Scientist: The target is a bacterial polymerase nucleotidyl transferase domain-containing protein.

Target sequence: MSVDHDTEAAVRRFLALITGRYDIAGAVIYGSRARGTHRPDSDVDVAVLLRGEHKRTLPTTLAMADVAYDVFFDTGIDISPLPVWIDEWEHPETSSNPDLLRNINREGVWLEYGD

Starting minibinder sequence: MFFRRYRRLYDQAEDPEDREEVIEFFRRIAIKIREKYLDPPNVSLEQIKIVKNAIDVEGDVLPDEMKREYLKLRGELKRALRELNQ

The structures and binding effects discussed here are a model's predictions, not measurements.

The first design is Met1→Ser/Gln12→Gly/Met66→Val in the binder. Met1 grazes the target's Asp78, and the other two have no steady contact. Is it likely to gain or lose affinity?

Colleague: It is predicted to gain affinity, and becomes the working design. None of the new residues holds a target contact. Binder Tyr6 now meets target Leu62 and binder Ile33 meets target Tyr69, while binder Phe2 and Phe25 lose some contacts. These shifts don't clearly explain the gain.

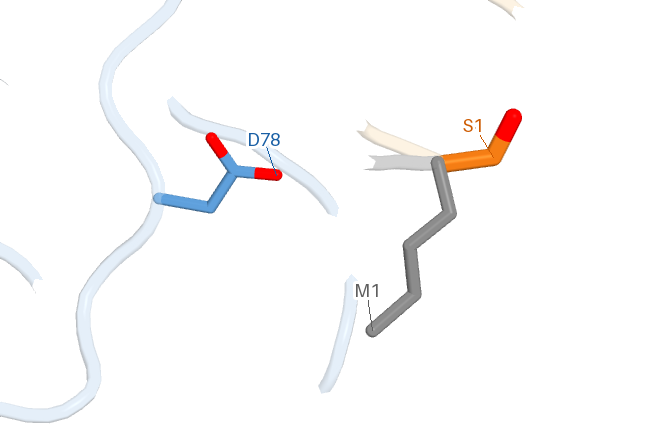
Met1→Ser near target Asp78, with the old side chain gray, the new one orange and target residues blue. Here and below, any dashes link polar atoms that lie close in one sampled model; only those that persist from model to model count as bonds in the text.

Scientist: Next is Arg5→Phe/Glu21→Gln/Gln47→Met. Arg5 forms salt bridges with target Asp43 and Asp78 and a hydrogen bond to Ser80. Glu21 brushes target Leu58 and Leu62, and Gln47 brushes Phe73. Should this count as a gain in binding?

Colleague: No, predicted binding falls. Phe5 rests on target Thr61, Gln21 stays peripheral, and Met47 lies against target Phe72, Phe73 and Gly76. Losing arginine's charged network may outweigh the new nonpolar contacts.

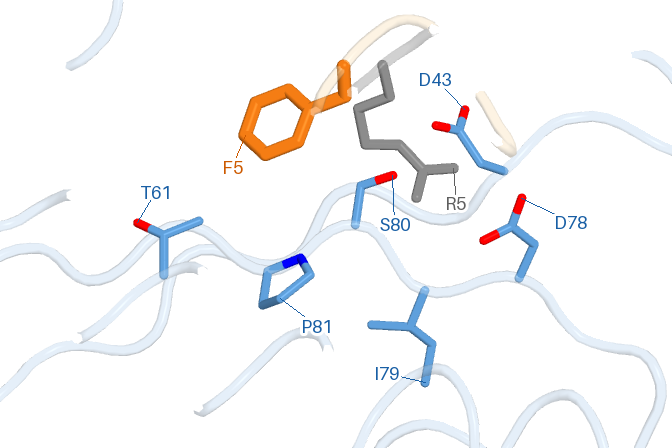
Arg5→Phe with target Asp43, Thr61, Asp78 and Ser80.

Scientist: Take Phe2→His/Glu21→Val. Phe2 sits against target Tyr69, and Glu21 is at the fringe. True or false: this costs some binding.

Colleague: True, by the prediction. His2 keeps Tyr69, reaches target Phe72 and hydrogen-bonds to Asp78, while Val21 makes only glancing contact. Binder Ile33 loses Tyr69, which may matter, but the contacts offer no clear explanation.

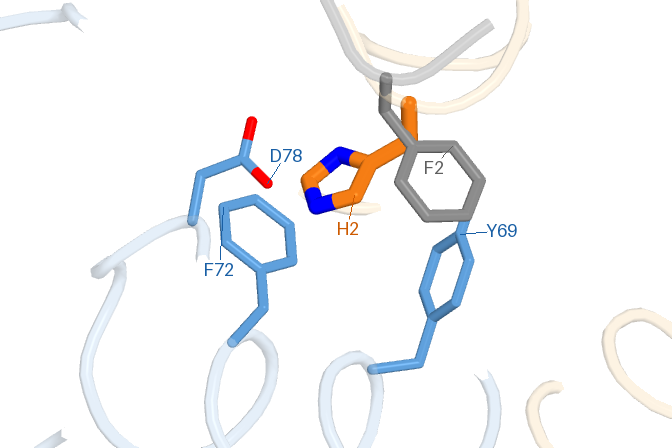
Phe2→His with target Tyr69, Phe72 and Asp78.

Scientist: Does Asp18→Tyr/Val22→Leu/Phe25→Ile improve or worsen binding? Asp18 pairs with target Arg56, both Asp18 and Val22 touch Leu58, and Phe25 covers Leu62 and Ala65.

Colleague: It greatly worsens predicted binding. The binder can't be placed with confidence, so there are no new contacts to interpret. Removing a charge pair while reshaping neighboring nonpolar side chains may spoil the fit of this stretch of the second helix.

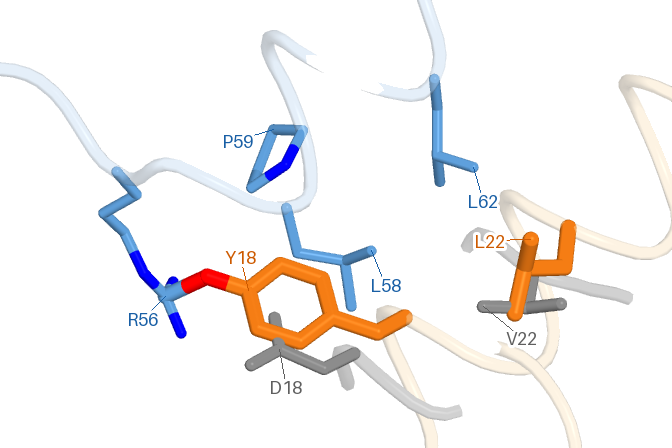
Asp18→Tyr and Val22→Leu with target Arg56, Leu58, Pro59 and Leu62.

Scientist: Would you expect Arg5→Asn/Lys32→Phe to help engagement? Arg5 bridges target Asp43 and Asp78. Lys32 bridges target Asp66 and Asp70 and leans on Phe73.

Colleague: No, it is expected to hinder engagement. Asn5 hydrogen-bonds to Asp43, and Phe32 lies against target Tyr69, Asp70 and Phe73. Both positions lose their salt bridges, and neutral side chains probably complement these acidic patches less well.

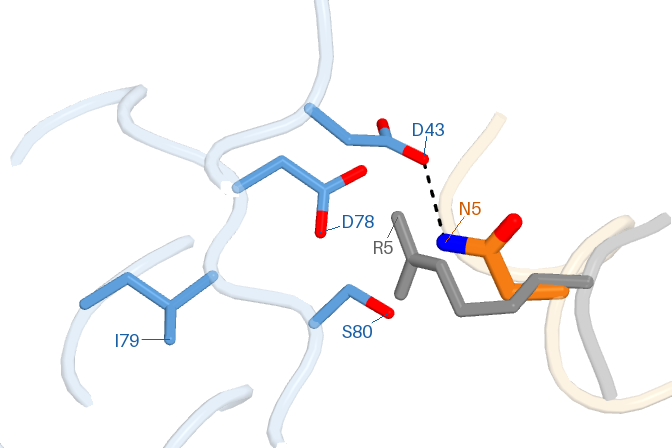
Arg5→Asn with target Asp43, Asp78 and Ser80.

Scientist: Arg28 makes a salt bridge with target Asp66. In brief, what is the expected effect of Arg28→Lys?

Colleague: Essentially none is expected, and the working design keeps arginine. Lys28 only skims Asp66, while binder Lys32 adds a hydrogen bond to that residue's backbone. The bridge from position 28 seems dispensable, at least while the positive charge stays.

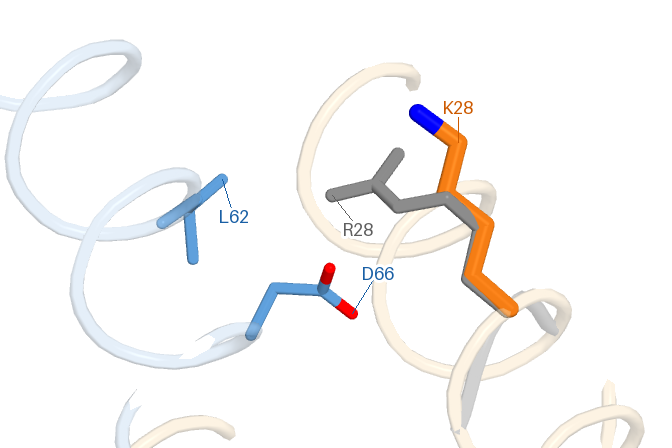
Arg28→Lys with target Leu62 and Asp66.

Scientist: Now Gln47→Met alone, where glutamine just brushes target Phe73. Is affinity likely to rise or fall?

Colleague: It is predicted to rise, and Met47 joins the working design. It settles against target Phe72, with no other contact changes. A flexible, nonpolar side chain probably suits that aromatic surface better than an amide. This also suggests that Met47 wasn't the liability when it accompanied Phe5 and Gln21.

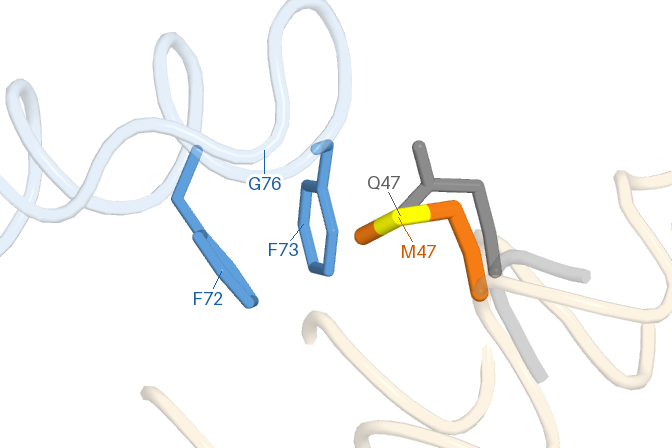
Gln47→Met with target Phe72, Phe73 and Gly76.

Scientist: Phe25 covers target Leu62 and Ala65. Should Phe25→Leu be considered a gain-of-binding mutation?

Colleague: No, it is predicted to be neutral, so Phe25 stays. Leu25 contacts target Asp66 instead, while binder Val22 moves from target Leu58 to Leu62 and binder Leu9 picks up Leu58. The neighbors appear to compensate, so an aromatic ring may not be essential here.

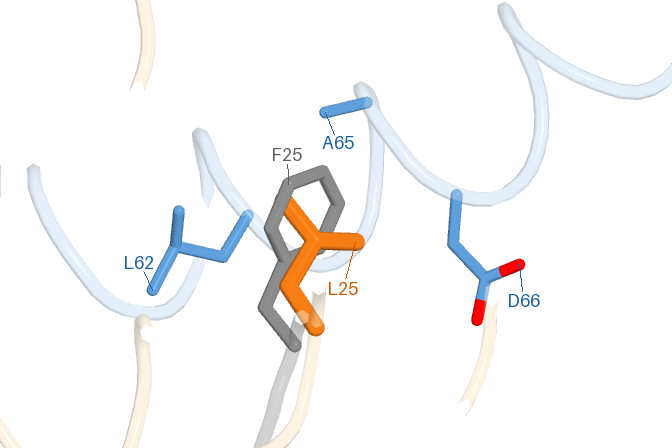
Phe25→Leu with target Leu62, Ala65 and Asp66.

Scientist: In Tyr6→Leu/Val61→Ser, binder Tyr6 starts against target Leu62 and Ala65, and binder Val61 has no steady target contact. True or false: binding suffers.

Colleague: True, and the predicted loss is large. Leu6 hardly reaches Leu62 and loses Ala65, suggesting that tyrosine's bulk fills this space. Ser61 makes no steady contact either, but a polar residue there could unsettle the binder's third helix, so the cause remains uncertain.

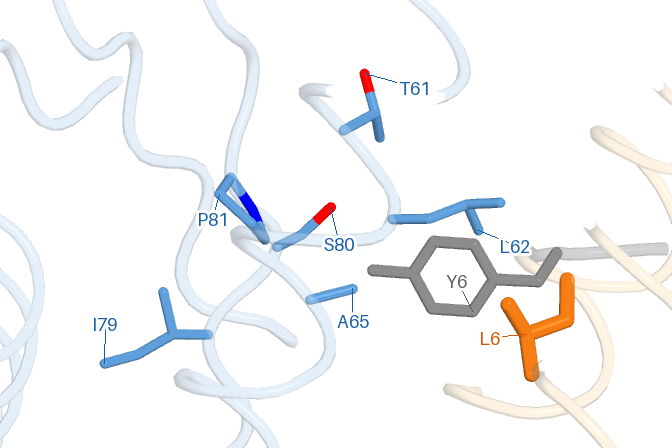
Tyr6→Leu with target Thr61, Leu62, Ala65 and Pro81.

Scientist: What about Asp18→Val/Arg28→Glu/Ile29→Val? Asp18 pairs with target Arg56, Arg28 pairs with Asp66, and Ile29 touches Tyr69. Is binding better or worse?

Colleague: Much worse, in the model. Val18 touches target Leu58 but cannot pair with Arg56, and Glu28 puts a negative charge beside Asp66. Val29 still meets Tyr69. Lost attraction and added repulsion are plausible causes, though their shares can't be separated.

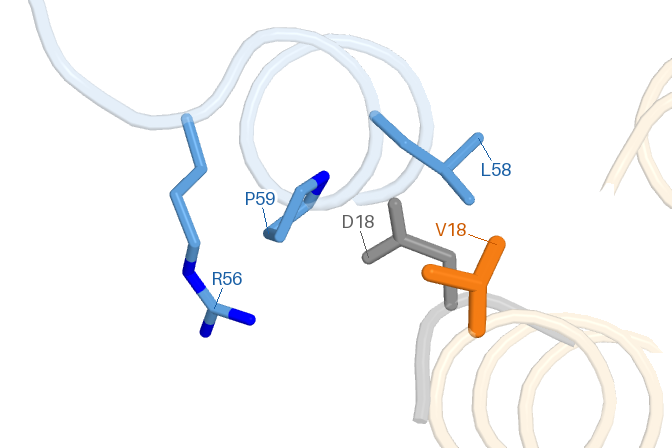
Asp18→Val with target Arg56, Leu58 and Pro59.

Scientist: Would Arg28→Phe/Lys32→Arg/Tyr37→His help the binder engage? Arg28 pairs with target Asp66, Lys32 with Asp66 and Asp70, and both Lys32 and Tyr37 touch Phe73.

Colleague: No, it is predicted to hinder engagement severely. Phe28 only grazes Asp66, although Arg32 keeps the salt bridges and His37 still touches Phe73. The binder shifts, with its Ile33 losing target Phe73 and its Met47 losing Phe72. Looser coverage of those rings may account for the drop.

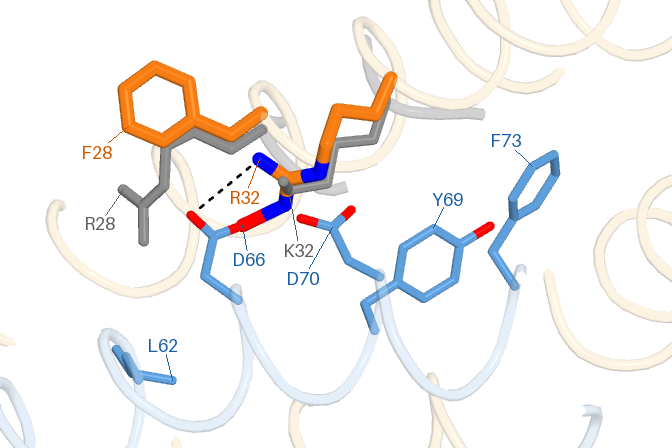
Lys32→Arg and Arg28→Phe with target Asp66, Asp70 and Phe73.

Scientist: What effect is expected from Arg5→Gln/Ile29→Val/Ile33→Val? Arg5 engages target Asp43, Asp78 and Ser80. Both isoleucines touch target Tyr69, and Ile33 also touches Phe73.

Colleague: Binding is expected to diminish sharply. Gln5 keeps Ser80 but has no salt bridges. Val29 holds Tyr69, Val33 retains only Phe73, and binder Lys32 loses its bridge to target Asp66. Less charge pairing and less nonpolar bulk could both contribute.

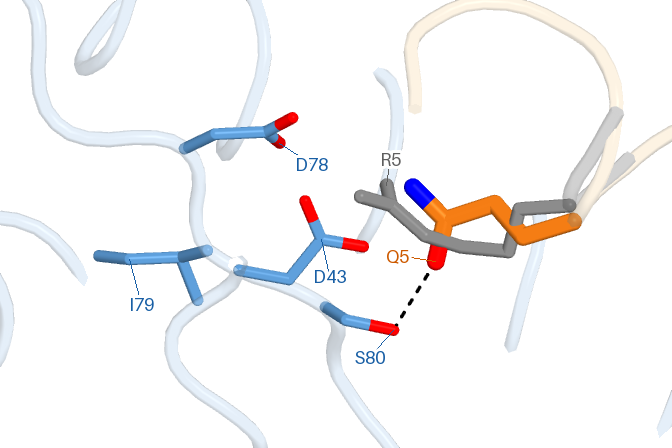
Arg5→Gln with target Asp43, Asp78 and Ser80.

Scientist: Consider Glu21→Leu/Lys36→Arg. Glu21 skims target Arg56, Leu58 and Leu62, while Lys36 touches Phe73 and pairs with Asp74. Is a gain or a loss of affinity more likely?

Colleague: A gain is predicted, and both mutations enter the working design. Arg36 keeps lysine's contacts, and Leu21 remains a light touch, now including target Pro59. Binder Leu9 takes over target Leu58 from Val22, and Tyr6 loses Leu62. Leucine may suit this largely nonpolar edge, or arginine may pair better with Asp74, but neither is isolated.

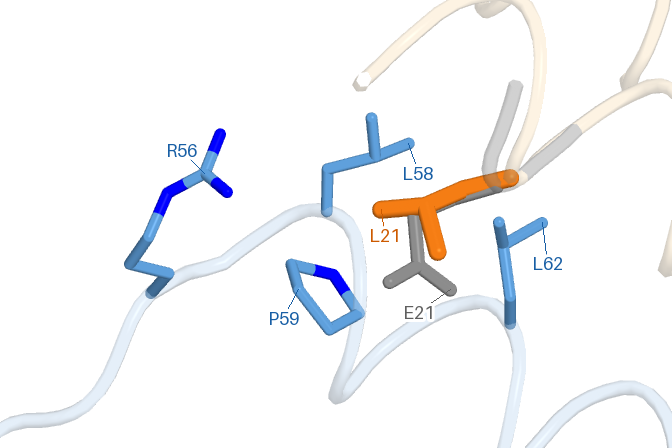
Glu21→Leu with target Arg56, Leu58, Pro59 and Leu62.

Scientist: Does Arg5→Lys/Leu21→Phe/Met47→Ala count as a gain? Arg5 has its network with target Asp43, Asp78 and Ser80, Leu21 skims the patch around Pro59, and Met47 rests on Phe72 and Gly76.

Colleague: No, it is modelled as losing binding. Lys5 preserves the salt bridges and hydrogen bond, and Phe21 sits against Pro59. Ala47 no longer holds any target contact, which makes it the likeliest cause given methionine's earlier benefit.

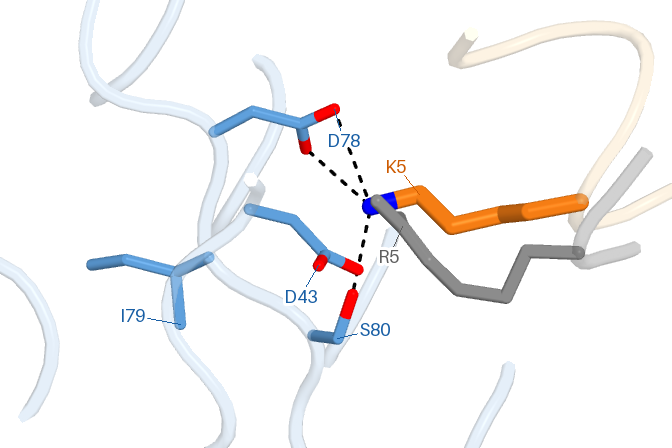
Arg5→Lys with target Asp43, Asp78 and Ser80.

Scientist: Next is Arg5→His/Lys32→Arg/Ile33→Tyr. Arg5 bridges target Asp43 and Asp78, Lys32 bridges Asp66 and Asp70, and Ile33 touches Tyr69 and Phe73. True or false: this costs binding.

Colleague: True, with a steep predicted drop. His5 merely rests against target Ser80, whereas Arg32 and Tyr33 keep their predecessors' partners. The lost salt bridges at position 5 are the most visible explanation, though Arg32 has now appeared in two much weaker predictions and can't be cleared.

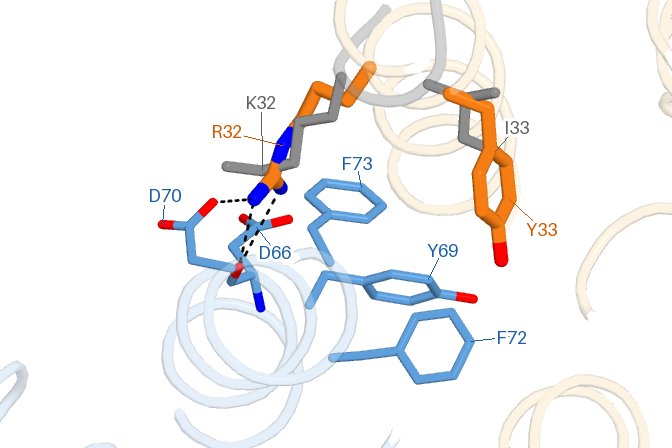
Lys32→Arg and Ile33→Tyr with target Asp66, Tyr69, Asp70 and Phe73.

Scientist: Does Glu35→Ala/Met47→Gln/Lys72→Glu improve or worsen binding? Of those binder residues, only Met47 steadily touches the target, at Phe72 and Gly76.

Colleague: It is predicted to worsen it. Gln47 hydrogen-bonds to the backbone of target Phe73 but gives up the nonpolar contacts, and the other two stay off the interface. That fits a preference for methionine at 47, although indirect effects from the other mutations are possible.

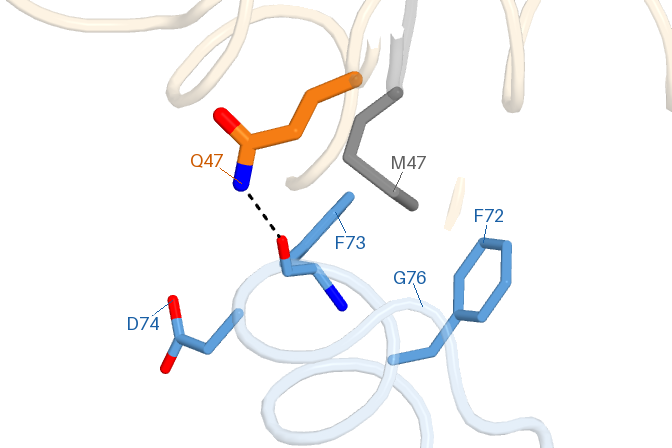
Met47→Gln with target Phe72, Phe73 and Gly76.

Scientist: Would you expect Phe25→Tyr/Arg28→Gln/Ile50→Leu to help? Phe25 covers target Leu62 and Ala65, Arg28 pairs with Asp66, and Ile50 grazes Phe72.

Colleague: No, the model has it hindering engagement. Tyr25 keeps the same partners and Leu50 meets Phe72 more fully, but Gln28 only brushes Asp66. Since lysine at 28 was tolerated without a salt bridge, losing the charge itself may be what matters, though this design doesn't isolate it.

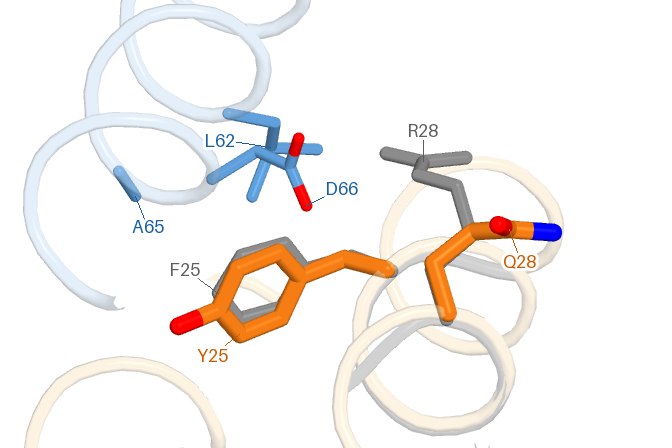
Phe25→Tyr and Arg28→Gln with target Leu62, Ala65 and Asp66.

Scientist: Which design is best overall?

Colleague: The one carrying Met1→Ser/Gln12→Gly/Glu21→Leu/Lys36→Arg/Gln47→Met/Met66→Val. Its predicted binding is far better than the starting design's, and its interface is modelled with confidence.

Final sequence: SFFRRYRRLYDGAEDPEDRELVIEFFRRIAIKIRERYLDPPNVSLEMIKIVKNAIDVEGDVLPDEVKREYLKLRGELKRALRELNQ

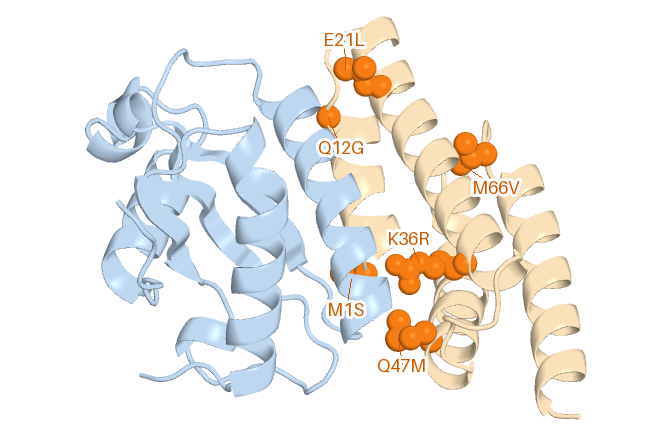
The whole final complex, with the target pale blue, the binder pale orange and side chains that differ from the start as orange spheres.

Scientist: So what does this target want from a binder?

Colleague: The predictions favor nonpolar coverage of its exposed helical face, bordered by matching charges. Binder Leu9 covers target Leu58, and binder Tyr6 and Phe25 cover Ala65, with Phe25 also on Leu62. Binder Phe2, Ile29 and Ile33 gather around target Tyr69, with Ile33 extending to Phe73. Methionine at 47, against target Phe72, is the only improvement shown by a single mutation.

For charge, they favor binder Arg5 at target Asp43 and Asp78, a positive residue at 28 near Asp66, Lys32 at Asp66 and Asp70, and Arg36 at Asp74. Binder Asp18 supplies the opposite charge for target Arg56. Leucine is tolerated at 25 and, alongside Arg36, favored at 21.

They argue against neutralizing or reversing those charges, shrinking the side chains at 6, 29 or 33, and making 47 small or polar. Most of these cautions come from combined mutations, so they are less certain for any one position.